Mutations in a minibinder against UPF0102 protein EV210_101405

The binder covers a surface of UPF0102 protein EV210_101405 from Anaerospora hongkongensis made up of an exposed strand edge, an arginine-bearing loop and neighbouring helices. Structures and binding changes alike come from a prediction model's assessment of each variant, and none is measured.

Target: MNHLKLGEQGEDLAVAFLQQQGYQLLARRFRCRIGEIDIIVKKSGMIVFVEVKTRRSVLFGTPAQAVNRKKQDKIINTALNYLNYTNNTRLPIRFDILEVMIAGEGKPVCNHIINAFGR

Starting binder, 81 residues: QEPLKNLKRAVSFLKENFPDPDSSIEAELQLDKKARDRQLNAVEAFNAEDSEYRASLVPVDDDDDDDKPHYYRLIIERVKV

Computed backbone of the complex, before any changes:
Amino acid sequence: MNHLKLGEQGEDLAVAFLQQQGYQLLARRFRCRIGEIDIIVKKSGMIVFVEVKTRRSVLFGTPAQAVNRKKQDKIINTALNYLNYTNNTRLPIRFDILEVMIAGEGKPVCNHIINAFGR
Amino acid sequence: QEPLKNLKRAVSFLKENFPDPDSSIEAELQLDKKARDRQLNAVEAFNAEDSEYRASLVPVDDDDDDDKPHYYRLIIERVKV
């Protein structure tokens, strides 16, 4: 049953992890015609766009998979639109990947890859 | 006042960049009672003034406990003619 909602569990865990690390949640699941962004947070005057990768691992698995170039470009362009919409184009920004591994009965593990791509 | 400015800016962005009738902006916001009420007031003010676009704020969860923040989906979309 929990397996059918793995992606939702991963995003909830990612938000909780980021908030615990001192990030302020600005939005999640931002969508426009160009694309979507999973999580948008702010810390120390910087806006951080986070792509969440959720997976189940019985054994330690492959490290964080890279977001392919097409996906990176889509995320970057979508983020620029968010910044214009919220009048935040002057703030520093960063693009991160947050891997959430949900393994059986064990505690979930988050792997936060800071500055994973972008300009 | 910032929520209303953001709604107006979002519509200007949609008009300039995505003139298609199906164009929209959506995001989930975590809002406490005060922030939700401000956002709702902005949605009402925006909808009273604009006839081409409509904003809505839709609860995501069923819990209405005013003592904690909840998720709401903000939707800004073109009114179909």

At the outset, the binder's first strand pairs with the target's backbone at R28 and R31, and its first helix rests against target N81, Y85 and N87. A binder loop reaches target R33 and I34, while the third strand meets target L25, R28 and Y85. All mutations are in the binder, and each mutant is built on and compared with the running best, initially the starting design.

1. N6M, in the first helix, is predicted to bind more tightly. The asparagine only grazes target Y85 and T86, whereas methionine settles against T86. A longer, nonpolar side chain probably makes better use of the threonine's methyl group. N6M is carried forward.

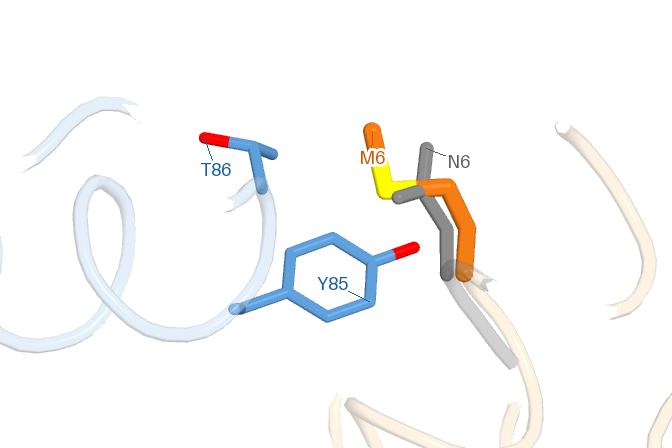
N6M beside target Y85 and T86, with the old side chain in gray, the new one in orange and target residues in blue. Dashes in these pictures mark polar contacts in a single prediction; only those that persist from model to model count as bonds in the text.

2. A27Q, in the first strand, comes out far behind in the prediction. The alanine lies against target F30, and with glutamine the model finds no reliable placement for the binder. There may be too little room for a long polar side chain between the paired strands and that ring.

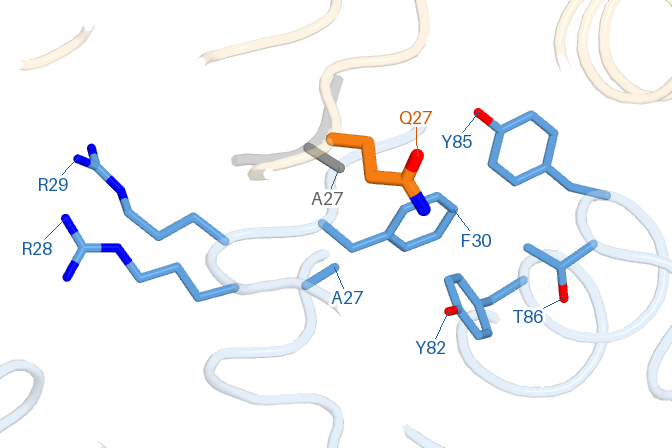
A27Q laid onto the earlier pose, with target A27 to F30, Y82, Y85 and T86.

3. F18W+A27Q+E44K+Y71F is predicted to bind far more weakly, and no dependable complex emerges. In the running best, loop residue F18 touches target R33 and I34, third-strand Y71 touches target L25 and R28, and second-helix E44 has no steady partner on the target. A27Q has this effect alone, so little can be learned about its companions.

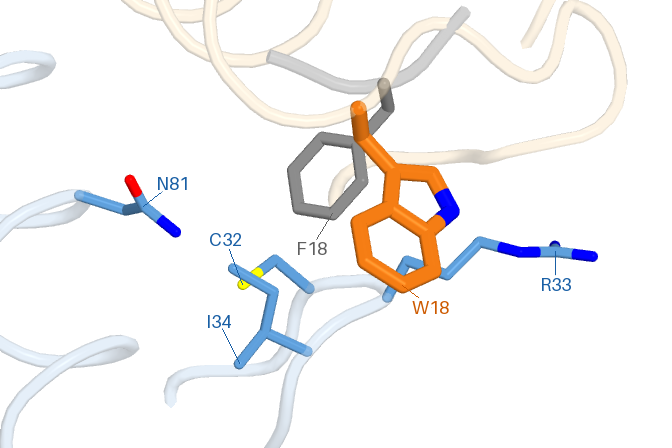
F18W laid onto the earlier pose, with target C32, R33, I34 and N81.

4. With M6N+R9K+S24A+Y71I, the prediction falls far behind, and the binder's position becomes uncertain. The mutations undo the methionine at target T86 and replace R9, which hydrogen-bonds to target N87 and the N84 backbone. They also alter S24, at the fringe of target R31 to R33, and remove the ring at binder position 71. No single cause can be separated out.

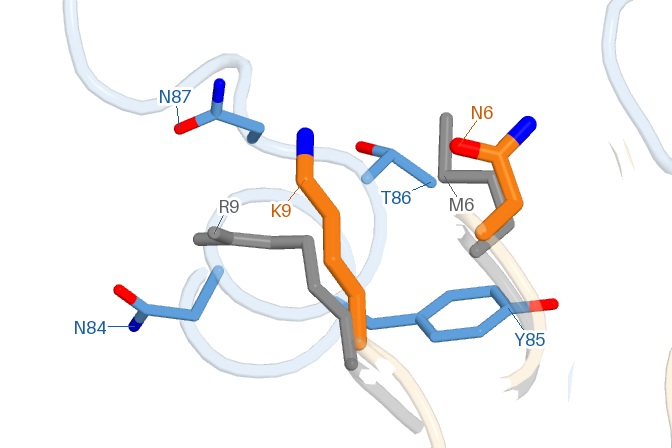
R9K and M6N laid onto the earlier pose, with target N84, Y85, T86 and N87.

5. Y71D is predicted to bind much more weakly. The tyrosine rests on target L25 and R28, and the mutant has no trustworthy pose. Although aspartate might seem a good partner for arginine, it is short and charged, and probably cannot replace a ring that covers both the leucine and the arginine's side chain.

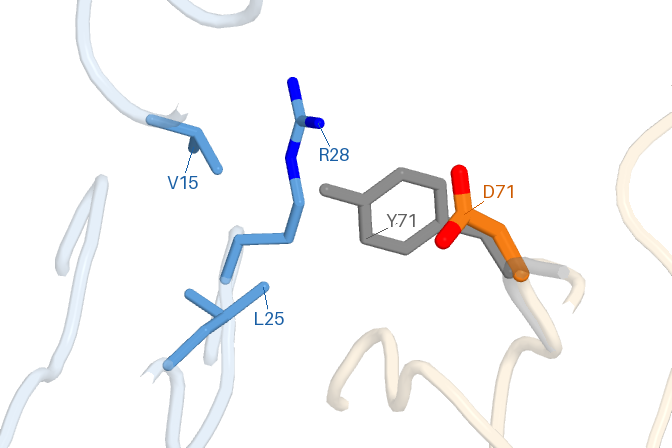
Y71D with target V15, L25 and R28.

6. Y71F+I76R, both in the third strand, comes out far behind in the prediction, with no convincing binding mode. The first mutation removes only a hydroxyl. The second puts a long, charged side chain where isoleucine skims target Y85, making it the likelier cause, though neither is tested alone. The running best still carries only N6M.

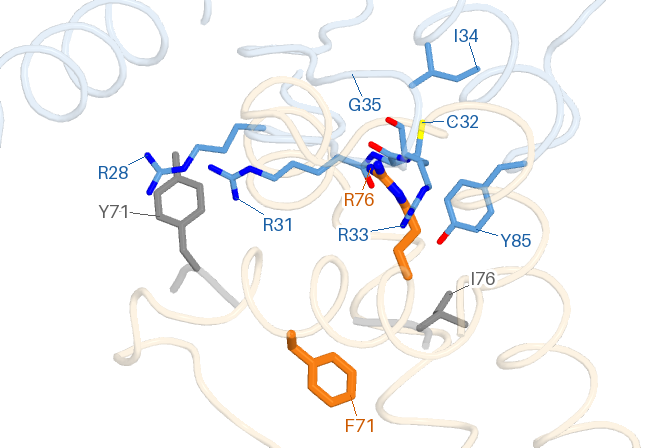
Y71F and I76R laid onto the earlier pose, with target R28, R31 to G35 and Y85.

7. F13Y+F18W comes out ahead in the prediction. In the first helix, residue 13 moves from target N81 to N84 and Y85, while binder A10 loses its close contact with Y85. In the loop, W18 keeps target I34, gives up R33 and hydrogen-bonds to N81, as an indole can and a phenyl ring cannot. That bond may help, but the credit cannot be divided. Both mutations are retained.

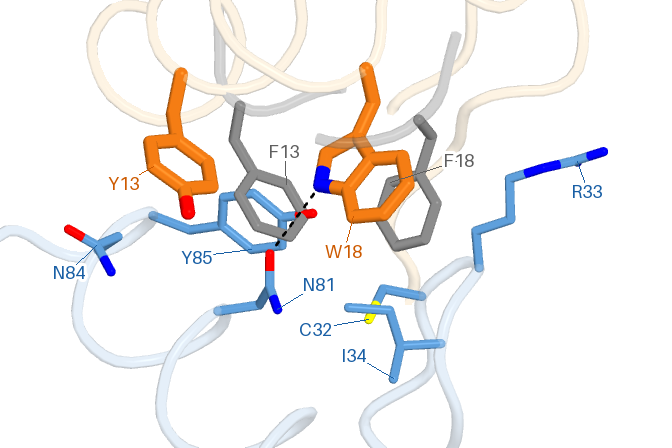
F18W and F13Y with target C32, R33, I34, N81, N84 and Y85.

8. For L14F, in the first helix, the model predicts weaker binding. Leucine and phenylalanine alike only brush target Y85, and binder A10 regains its contact with that tyrosine. The contacts do not explain the loss.

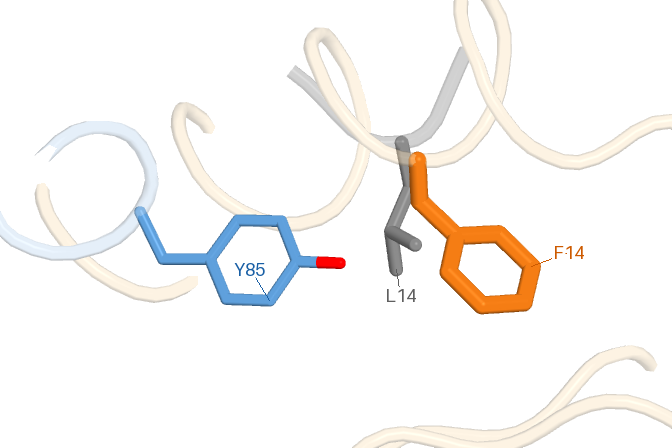
L14F beside target Y85.

9. I25H, in the first strand, is predicted to bind far more weakly. The isoleucine sits against both target F30 and Y85, linking the strand and helix portions of the site, and with histidine the model cannot place the binder reliably. A polar ring is probably a poor substitute for a branched hydrocarbon between these aromatic residues.

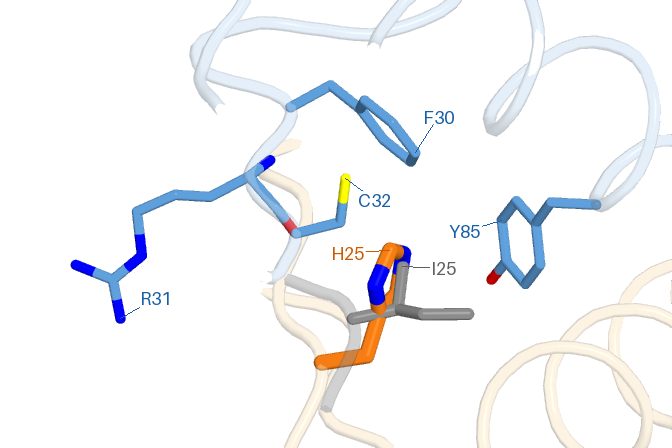
I25H with target F30, R31, C32 and Y85.

10. The prediction puts A10I+E26L far behind, and the binder shifts on the target. I10 presses against target Y85, while L26 loses the backbone hydrogen bond to target R31 and only grazes C32 and R33. Binder E28 now takes R31, suggesting that the strand pairing has slipped. Also lost are the contact of binder Y13 with target N84, the hydrogen bond from W18 to target N81 and the salt bridge from D20 to target R33. Either mutation could drive the shift.

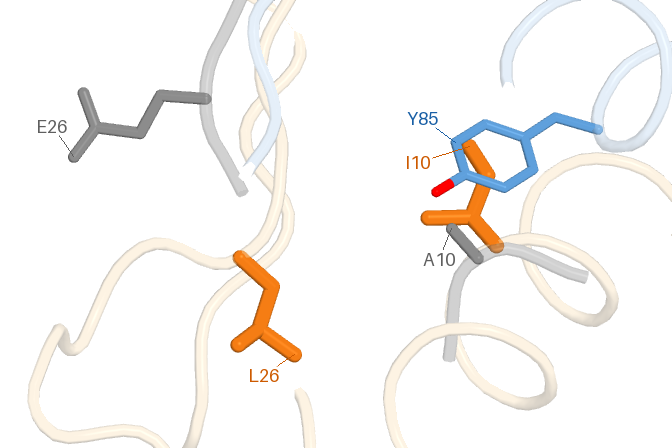
E26L and A10I with target Y85, the old binder laid onto the new pose.

11. Y13F+L14M+P21E+Y71F is predicted to bind more tightly. In the loop, E21 forms a salt bridge with target R33, which proline cannot do, taking over from binder D20. F13 lies against target N81 and N84, M14 has no steady target contact, and F71 keeps target L25 and R28. Binder A10 returns to target Y85, and W18 loses its hydrogen bond to target N81, so that bond appears dispensable. The new salt bridge is a plausible contributor but is not isolated. All four mutations enter the running best, and the tolerance of F71 strengthens the case against I76R in mutant 6.

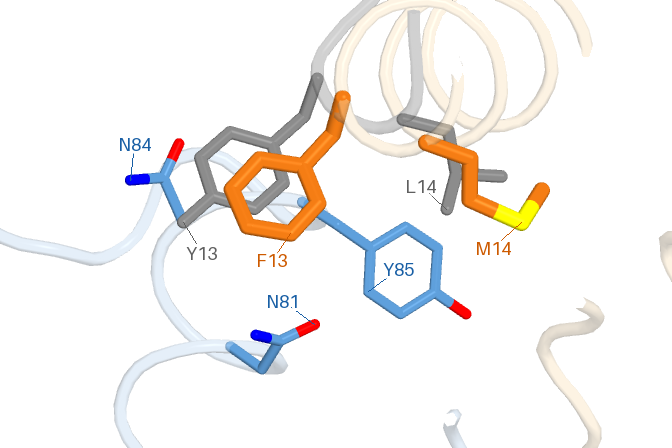
Y13F and L14M with target N81, N84 and Y85.

12. A10M+F13D+I25L+E28F comes out far behind in the prediction, without a credible pose. Binder E28 normally pairs with the backbone of target R28 and forms salt bridges with R28 and R29, and phenylalanine cannot supply that charge. The mutant also removes the ring facing target N81 and N84 and reshapes two binder residues touching target Y85. Any of these changes could contribute.

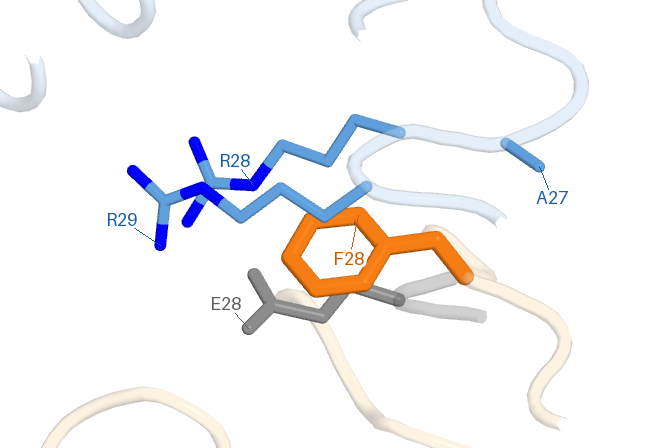
E28F laid onto the earlier pose, with target A27, R28 and R29.

13. Much weaker binding is predicted for A10V+W18F+S24E+F71D. V10 still meets target Y85, E24 stays peripheral, and binder I25 gains target C32. However, F18 keeps target R33 without I34, and D71 loses hold of target L25 and R28. The aspartate is the leading suspect, given its effect alone in mutant 5.

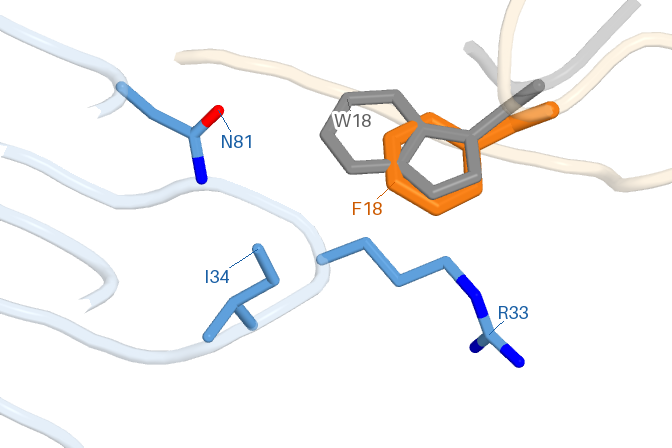
W18F with target R33, I34 and N81.

14. A10L is predicted to bind more weakly. Like alanine, leucine contacts target Y85. Binder F13 now reaches that tyrosine too, and binder R9 hydrogen-bonds to its backbone, so lost contacts do not account for the result. One possibility is that the extra bulk makes the helix sit less comfortably.

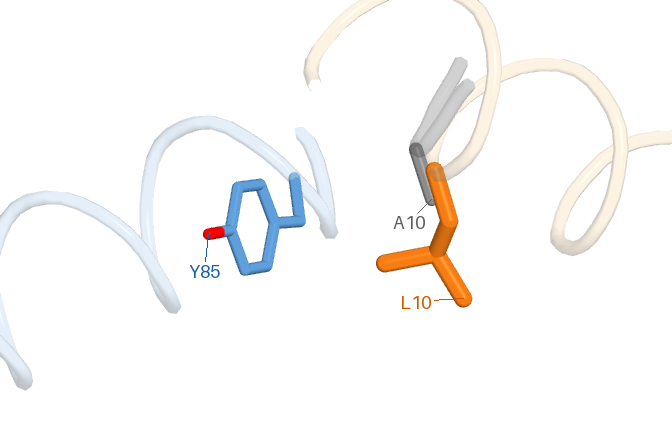
A10L beside target Y85.

15. R9H+F13L+E21D+F71Y comes out about level in the prediction. H9 keeps target Y85 and trades N87 for a hydrogen bond to the N84 backbone. L13 lies against target N84 and Y85, binder M14 also reaches Y85, and Y71 covers target L25 and R28 as before. The shorter D21 loses the salt bridge to target R33, so that bridge is either inessential or compensated here. The running best is unchanged.

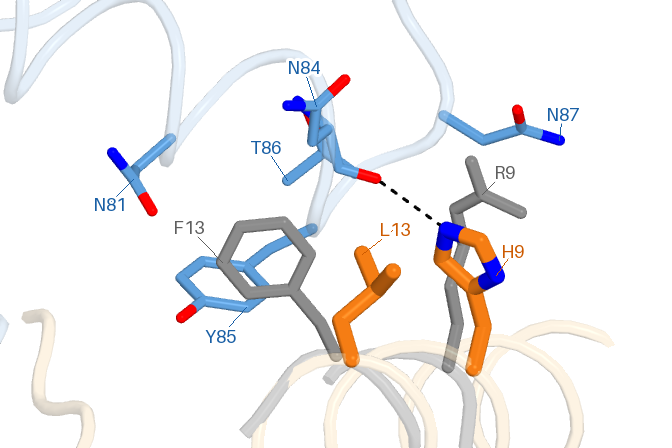
R9H and F13L with target N81, N84, Y85, T86 and N87.

16. E26D+F71E is predicted to bind far more weakly, and the model settles on no reliable complex. Binder residue 26 bonds to target R31 through its backbone, which aspartate could still do, although it favors strands less than glutamate. F71E again puts an acid in place of the ring on target L25 and R28, echoing mutants 5 and 13, but the two effects are not separated.

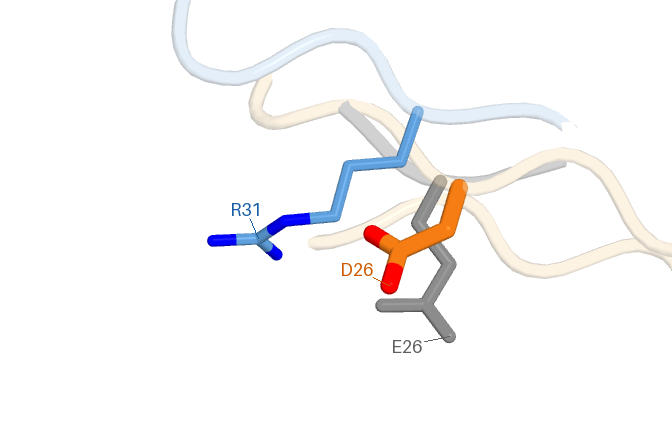
E26D beside target R31.

17. A10Y+W18A comes out behind in the prediction. Y10 stays against target Y85, which binder F13 also reaches, while A18 loses target I34 and only skims R33. Both the added bulk in the helix and the uncovered isoleucine could contribute.

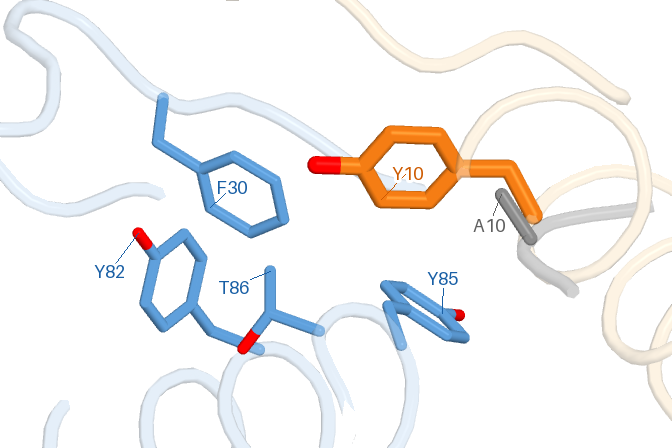
A10Y with target F30, Y82, Y85 and T86.

The best design overall is mutant 11, which differs from the start by N6M+L14M+F18W+P21E+Y71F. It is predicted to bind far more tightly than the starting design, and its modelled interface is confident.

Final binder: QEPLKMLKRAVSFMKENWPDEDSSIEAELQLDKKARDRQLNAVEAFNAEDSEYRASLVPVDDDDDDDKPHFYRLIIERVKV

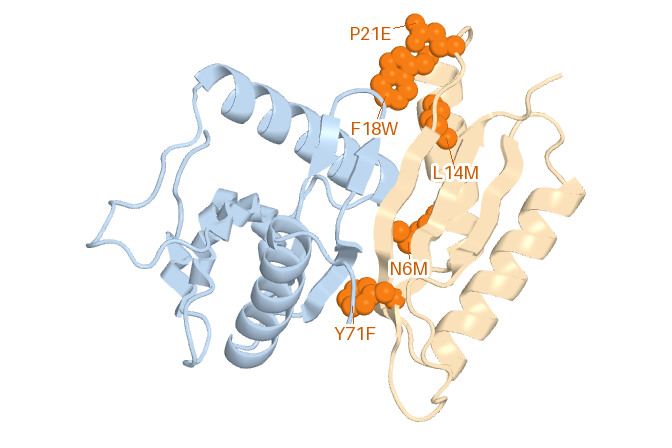
The final complex, with the target in pale blue, the binder in pale orange and the side chains that differ from the start as orange spheres.

The predictions favor a binder that extends the target's sheet, with binder E26 and E28 bonded to the backbone of target R31 and R28, and with E28's charge facing R28 and R29. Binder Q30 and R73 add hydrogen bonds to target Q19 and the R29 backbone. The clearest side-chain preferences are for a branched hydrophobic I25 against target F30 and Y85, a small A27 against F30, and phenylalanine or tyrosine at binder position 71 over target L25 and R28.

Along the binder's first helix, the predictions favor methionine at 6 against target T86 and alanine at 10 against target Y85; every mutant that enlarges residue 10 falls behind, though only leucine is tested alone. Positions 9 and 13 appear more forgiving. In the binder's loop, the best design places W18 on target R33 and I34 and E21 beside R33, with neither benefit isolated. The changes to avoid are an acid at binder position 71, histidine at 25, glutamine at 27, phenylalanine at 14, added bulk at 10 and, less certainly, arginine at 76 or replacements for the glutamates at 26 and 28.